# A nanobody against a helix-turn-helix protein

The target was a helix-turn-helix protein from Pseudomonadota.

Target sequence: MISAAQCRAARALIEWSREQLSEASGIDVDVIRDFEYRTRQPGDPVRQQLQEALEQAGAVFLAENGAGEGVRLKFNRRAVQAIRRWETEGGTAGEDDV

Starting nanobody, numbered sequentially along the chain: QVQLQESGGGLVQPGGSLRLSCAASGSDFDDSRFGWYRQVPGKERELVATIGSDDNTAFADSARGRFTISRGNAKNTVYLQMNNLKPEDTAVYYCWSREKLSPHGGTWGQGTQVTVSS

Here is the predicted structure of the unmutated complex.
């Protein structure tokens, strides 16, 4: 689940204001600000909503595996190709082309 | 433009149950994320429950174990089942939705009042 630092970093990478994240997540901008400044810790559903909004905008959150937490941008061309392959091959997704 | 209509609110005794409905129109329901928020007058809106397009769910600590969220794709409707209601659950409950590829922010419903009398 994302940290305050990851939230700030992801917003910077995707070039979003707190207001844009608020609109994309339904979370009040003051809640986002207090989370990012560590003045109030939000509950799990708030952090999950923020994370999902940022992921849908192209952020990828890196789990701490001895190297610390991180954030990167999704590779748009690779993501598009993976989505197309998943849809056309019918492998793990089980969804067919329409 | 997506439109959301909440229903199922009302007056209930402590320990009672209510099921809220959020009917969505004008949207790609299957690709949408939904949340139920609540607001007590003069307080910040609180996120109570979420359901993603993959049907993954999350709940506030105040709701965990008492509330469940589900979707009825055939009816384009999201449900919030609220059990063992307490006076502190009294609020206006809002449905919120956002399509995965929406260029806009999410959409709010008009709200439905839930009152748990002591």

All structures and effects on binding described here were computed predictions, and none was measured.

## CDR1, CDR2 and the CDR3 loop

The first mutant combined R33K, T50A, A58T and G105L. The binder's Arg33 had hydrogen-bonded to the target's Gln49, Gln56 and Ala24 backbone, while Thr50 lay against target Gln49, Ala58 against Pro45, and Gly105 grazed Glu23. The mutant's predicted hold was looser than that of the parent, the best design so far. No reliable pose emerged, and no single swap could be blamed.

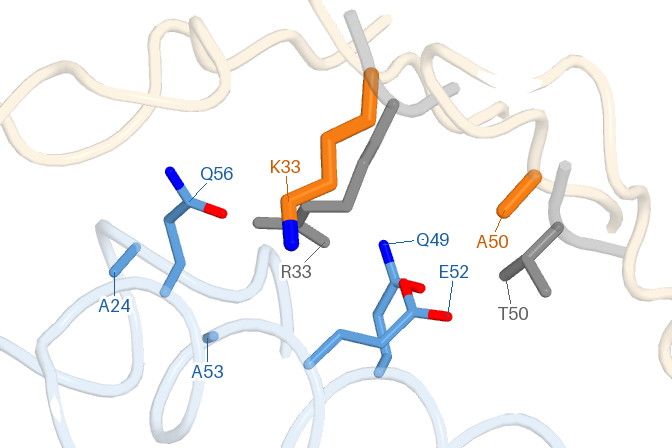
R33K and T50A near target Ala24, Gln49, Glu52 and Gln56, with old side chains gray, new ones orange and target residues blue. The close-ups each come from a single predicted structure, whose polar contacts are dashed; the text goes by what most predictions agree on, which may be fewer bonds.

G105T alone replaced the glycine that grazed the target's Glu23. Scored against the parent, its predicted binding was worse. The model found no convincing placement, perhaps because threonine, which branches close to the backbone, restricted the shape of CDR3.

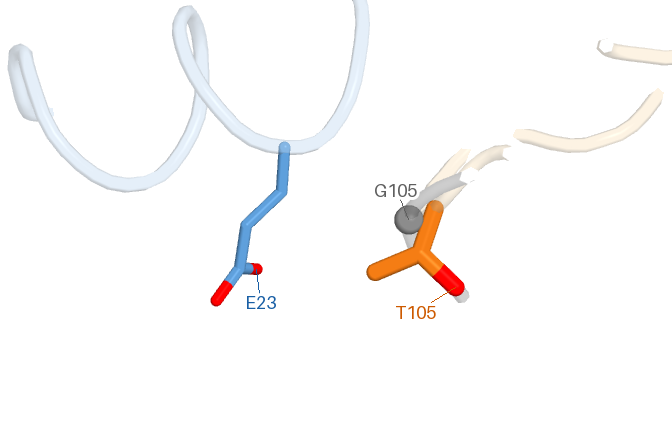
G105T beside target Glu23.

K100S shortened a CDR3 lysine that only brushed the target's Gln56. This form was predicted to perform on a par with the parent, and it was set aside. Serine made the same faint contact, suggesting that the lysine's length and charge had contributed little.

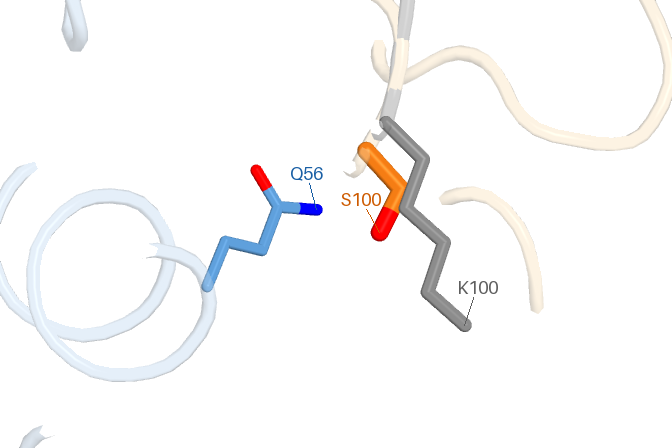
K100S beside target Gln56.

## CDR3 along the target's Glu23 to Gly26

G106A added a methyl group where the binder's Gly106 made a backbone-to-backbone hydrogen bond with the target's Glu23. The predicted effect was weaker binding. The complex was no longer modelled with confidence, and the methyl may have crowded this close approach while offering no polar bond in return.

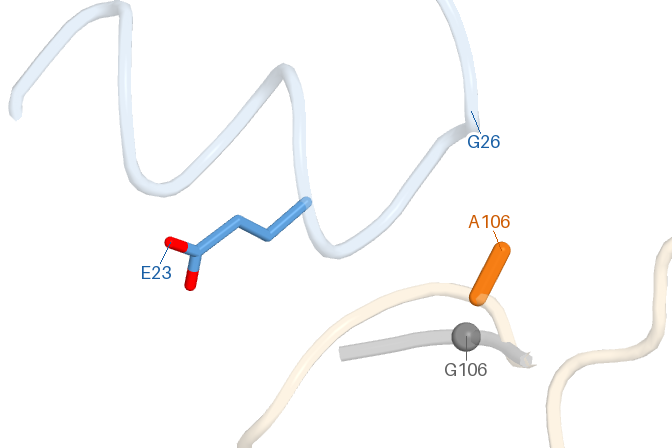
G106A laid onto the parent's pose, near target Glu23 and Gly26.

G106S replaced the same Glu23-bonded glycine with serine. Judged against the parent, its predicted hold was firmer, and it became the new parent. Ser106 kept a backbone hydrogen bond and added bonds from its side chain to the target's Glu23. Serine differs from alanine only by a hydroxyl, so that group probably repaid the cost of the extra bulk.

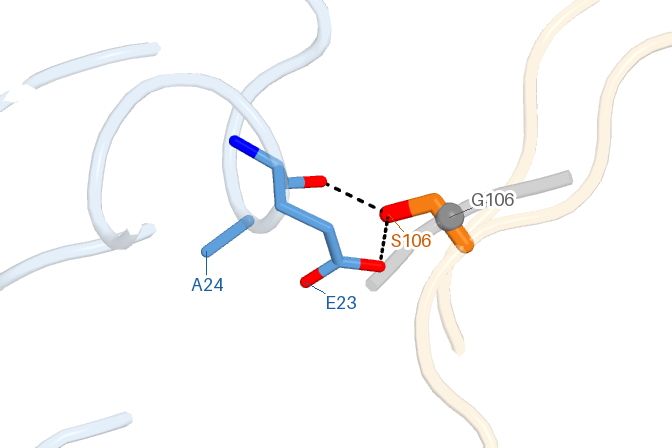
G106S beside target Glu23 and Ala24.

G35R and W96F came together. The binder's Gly35 had just reached the target's Gln49, whereas Trp96 rested on target Ala24, Ser25, Gly26 and Gln49. Predicted binding was judged far worse than the parent's, and no dependable pose remained. Crowding by arginine or the loss of ring surface could each have been responsible.

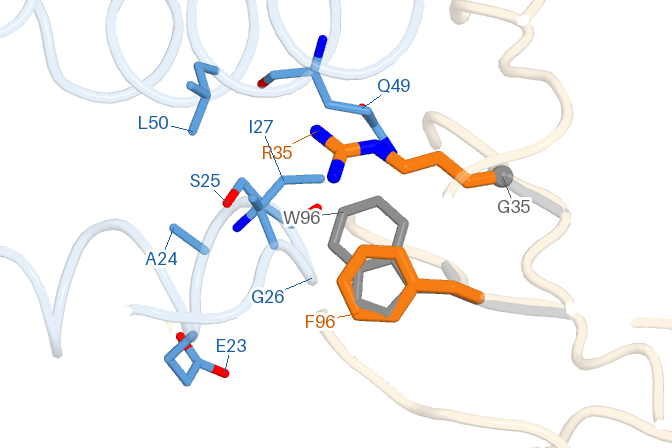
W96F and G35R laid onto the parent's pose, near target Ala24, Ser25, Gly26 and Gln49.

W96Y alone exchanged that tryptophan, with the same contacts, for tyrosine. This form was predicted to perform far worse than the parent, and its position on the target was uncertain. The target's small Ala24, Ser25 and Gly26 leave backbone exposed, which a broad indole probably covered better than a single ring could.

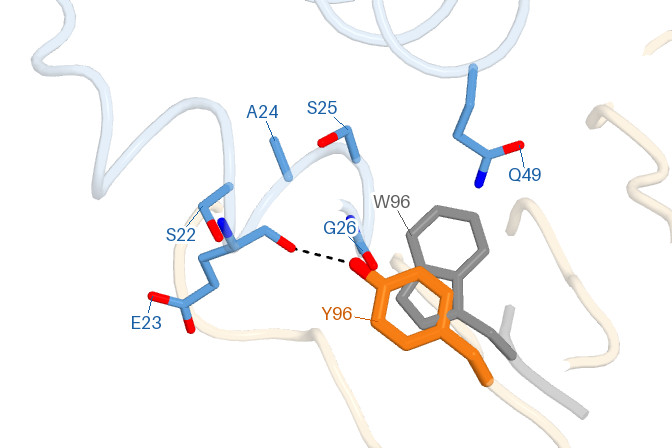
W96Y near target Ala24, Ser25, Gly26 and Gln49.

S106K put lysine in place of the serine bonded to the target's Glu23. The expected effect was much weaker binding, with no credible pose. Although lysine can pair with glutamate, it was probably too long for a site that seemed to need a short hydrogen-bonding group.

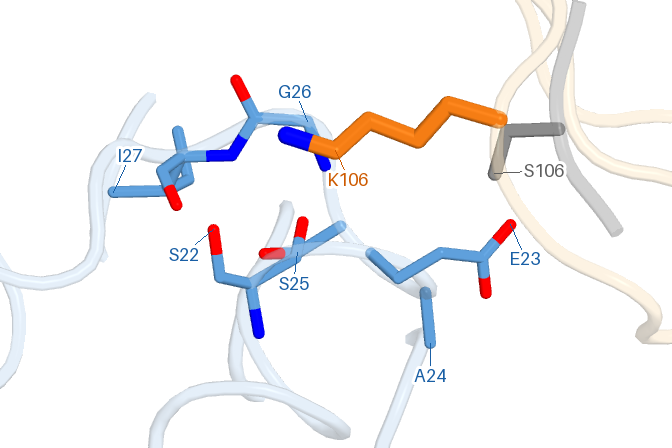
S106K laid onto the parent's pose, near target Ser22 to Ile27.

## Around the target's Glu52 and Gln56

R33K was next made alone. In this parent, the binder's Arg33 bonded to the target's Gln49, Gln56 and Ala24 backbone, and lay against Glu52, Ala53 and Gln56. The mutant's modelled hold was firmer, and the swap was kept. Lys33 retained the Gln49 bond and formed a salt bridge with target Glu52. The pose shifted, letting the binder's Arg98 and Glu99 backbone bond to Gln56 while Trp96 left Ala24. The new charge pair and the repositioning may both have helped, and the result cast suspicion on the first mutant's other swaps.

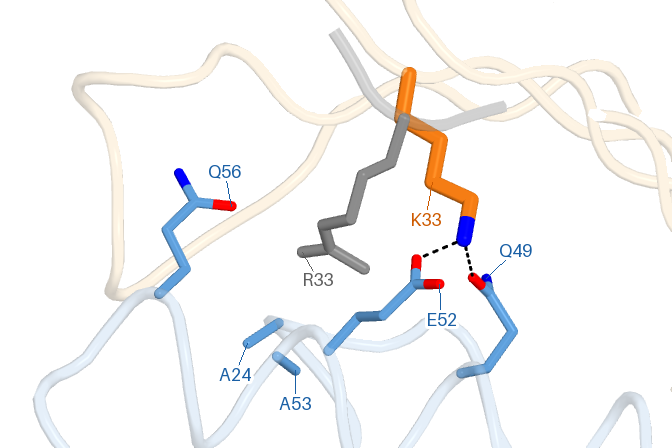
R33K among target Ala24, Gln49, Glu52, Ala53 and Gln56.

D30S removed a charge from the binder's CDR1, at a position with no lasting target contact. Its predicted binding was judged equivalent, so the parent stayed. Serine likewise found no partner, which probably explained the indifference.

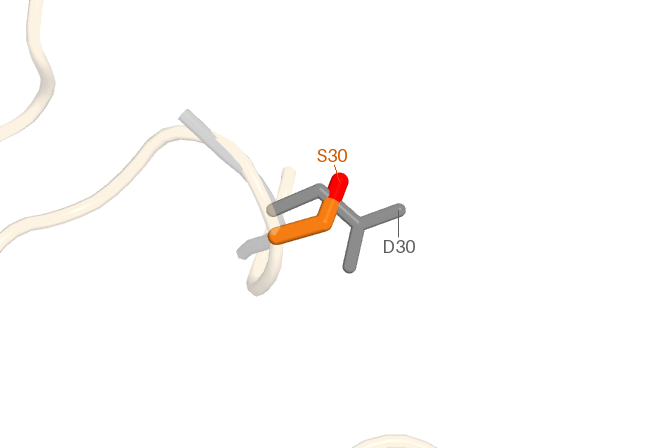
D30S, with no target residue close enough to draw.

S102Y enlarged a CDR3 serine that skimmed the target's Gln56. This form performed like the parent in the prediction and was not kept. The tyrosine made no persistent contact, so its ring apparently added no useful surface.

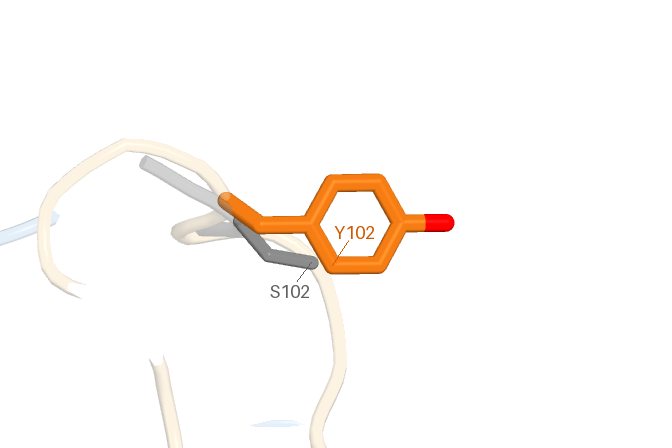
S102Y, with no target residue close enough to draw.

## CDR2 and the CDR3 surface facing Trp16

The next mutant carried A58T, K100N, H104A and G105K. The binder's Ala58 had grazed target Pro45, the Lys100 backbone bonded to Gln56, His104 leaned on Trp16, and Gly105 had no stable contact. The predicted effect was stronger binding, and all four swaps were carried forward.

Thr58 now met the target's Gln48, Asn100 kept the backbone bond and also nestled against Gln56, Ala104 still touched Trp16, and Lys105 brushed Glu23. The binder's Pro103 reached target Ala57, although Arg98 and Glu99 lost their bonds to Gln56. Better packing may have outweighed those losses, but no one swap could be credited. Position 105 evidently did not have to be glycine.

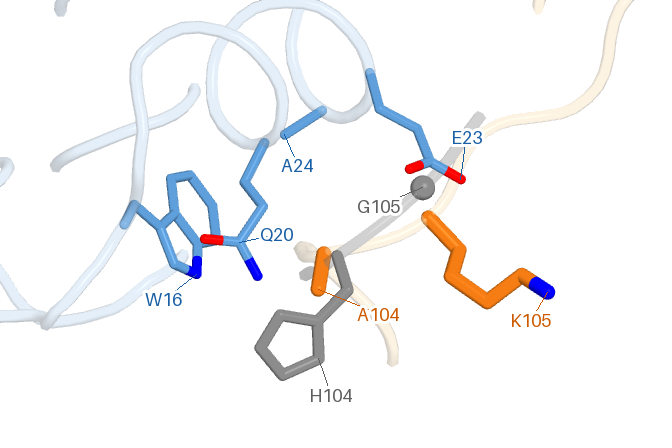
H104A and G105K near target Trp16, Gln20, Glu23 and Ala24.

T58Y, F59Y, K105F and S106R followed. The binder's Thr58 had rested on target Gln48, Phe59 and Lys105 lightly touched Pro45 and Glu23 respectively, and Ser106 bonded to the Glu23 backbone. The predicted hold was far looser than the parent's, with no trustworthy pose. Arginine at 106 was a plausible cause, given the result with lysine, but it was not tested alone.

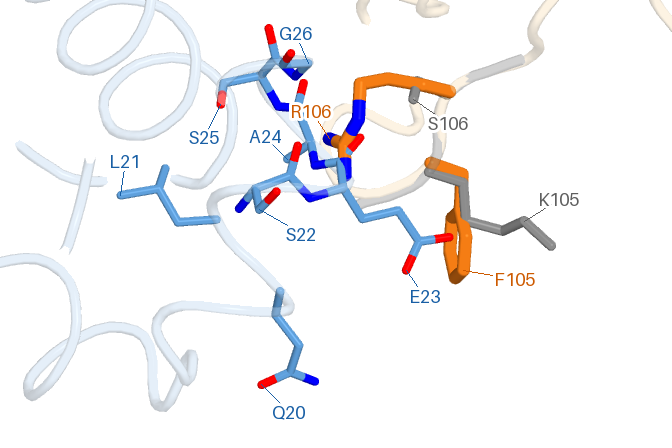
S106R and K105F laid onto the parent's pose, near target Gln20 to Gly26.

D55G removed a CDR2 side chain that made no regular contact with the target. Predicted binding was judged equivalent, and the parent was retained. Glycine made no contact either, consistent with a position outside the interface.

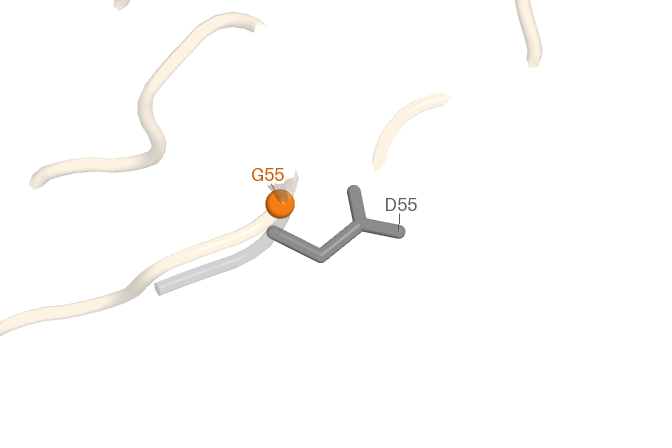
D55G, with no target residue close enough to draw.

F59Y, W96F, R98T and K105T were then combined. The binder's Trp96 had covered target Ser25 and Gly26, Arg98 lay against Gln56, and Phe59 and Lys105 skimmed Pro45 and Glu23. This form was predicted to perform far worse than the parent and could not be placed reliably. The swaps were not separated, but the result matched the earlier mutants with a smaller ring at 96.

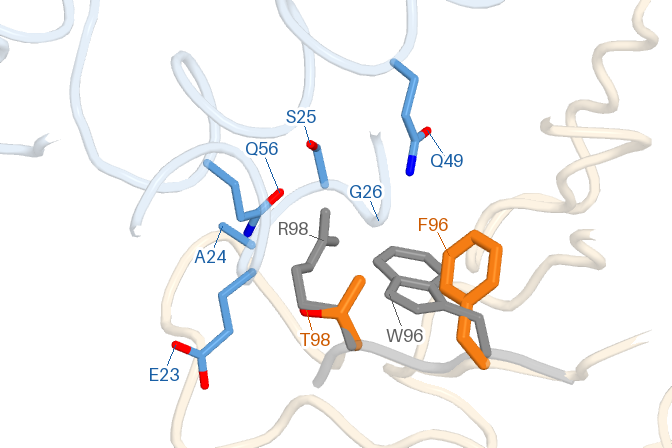
W96F and R98T laid onto the parent's pose, near target Ala24, Ser25, Gly26 and Gln56.

D30S returned alongside A104M. The binder's Asp30 still had no partner, and Ala104 touched only the target's Trp16. The expected effect was stronger binding, and this mutant became the parent. Met104 spread across target Trp16, Ala24, Ala53, Gln56 and Ala57. The binder's Trp96 and Arg98 also engaged Ala24, while Pro103 withdrew from Gln56 and Ala57. Because Ser30 touched nothing and had been neutral earlier, the gain probably came from the flexible methionine filling a largely nonpolar patch.

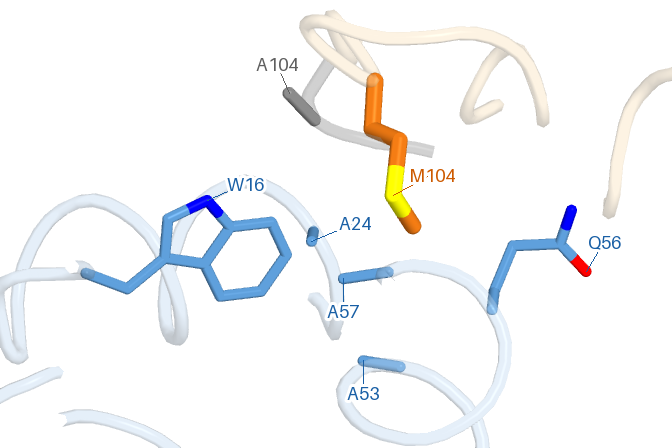
A104M among target Trp16, Ala24, Ala53, Gln56 and Ala57.

## The loop margins

D28T and L101N altered binder residues in CDR1 and CDR3 that had no sustained target contact. The mutant's predicted hold was looser than the parent's. The Asn101 backbone bonded to the target's Gln56, but Asn100 lost its own bond there, Trp96 left target Ala24, and Thr58 left Pro45. The new bond thus looked like an exchange, possibly made at the expense of packing.

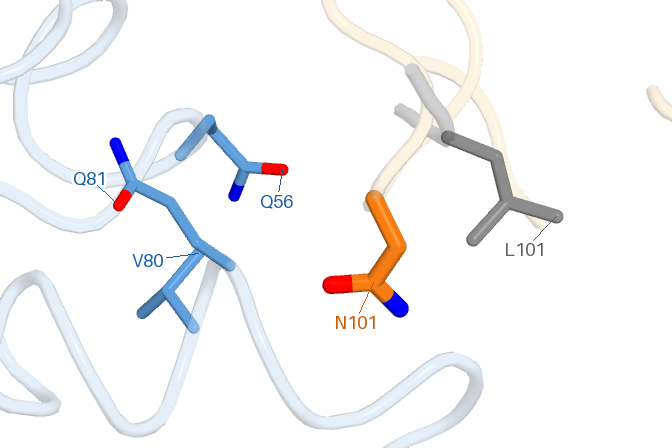
L101N near target Gln56, Val80 and Gln81.

G52S, D55G, N56T and E99D likewise changed binder positions with no steady partner in this parent. Predicted binding was judged worse. None of the new residues engaged the target, yet Met104 slipped off target Ala24, Gln56 and Ala57 and met Gln20. An indirect change in loop shape or pose may have displaced it, though the contacts did not reveal which swap was responsible.

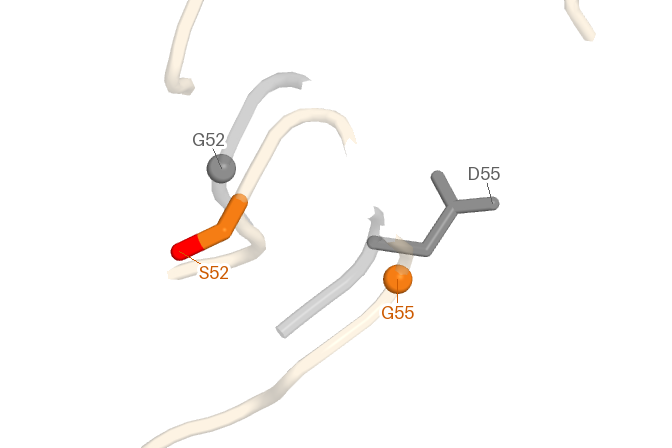
G52S and D55G, with no target residue close enough to draw.

## The interface as a whole

The best design was the mutant that introduced Met104. It differed from the start by D30S, R33K, A58T, K100N, H104M, G105K and G106S, and was predicted to bind far better, with a confidently modelled interface.

Final sequence: QVQLQESGGGLVQPGGSLRLSCAASGSDFSDSKFGWYRQVPGKERELVATIGSDDNTTFADSARGRFTISRGNAKNTVYLQMNNLKPEDTAVYYCWSRENLSPMKSTWGQGTQVTVSS

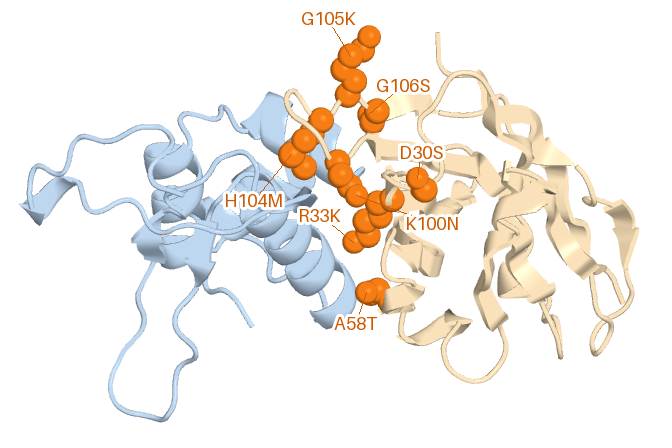
The final complex, with the target pale blue, the binder pale orange and side chains that differ from the start as orange spheres.

The predictions favored a binder that covered the target's Ala24 to Gly26 with tryptophan at 96, flanked by the unchanged framework residues Tyr37 and Trp108. They favored a small hydroxyl at 106 for target Glu23, lysine at 33 for Gln49 and Glu52, and a long, flexible nonpolar side chain at 104 for the patch formed by Trp16, Ala24, Ala53 and Ala57. In support, the binder's Arg98 bonded to the target's Ala24 backbone and paired with Glu52, Asn100 held Gln56, and Leu47 and Thr58 rested on Pro45.

The predictions argued against smaller rings at 96, alanine or long basic side chains at 106, and threonine at 105. Single swaps at the binder's 30, 55 and 102 made no clear difference, but combined swaps away from the contact surface called for caution, since they could disturb the predicted packing of Trp96 or Met104.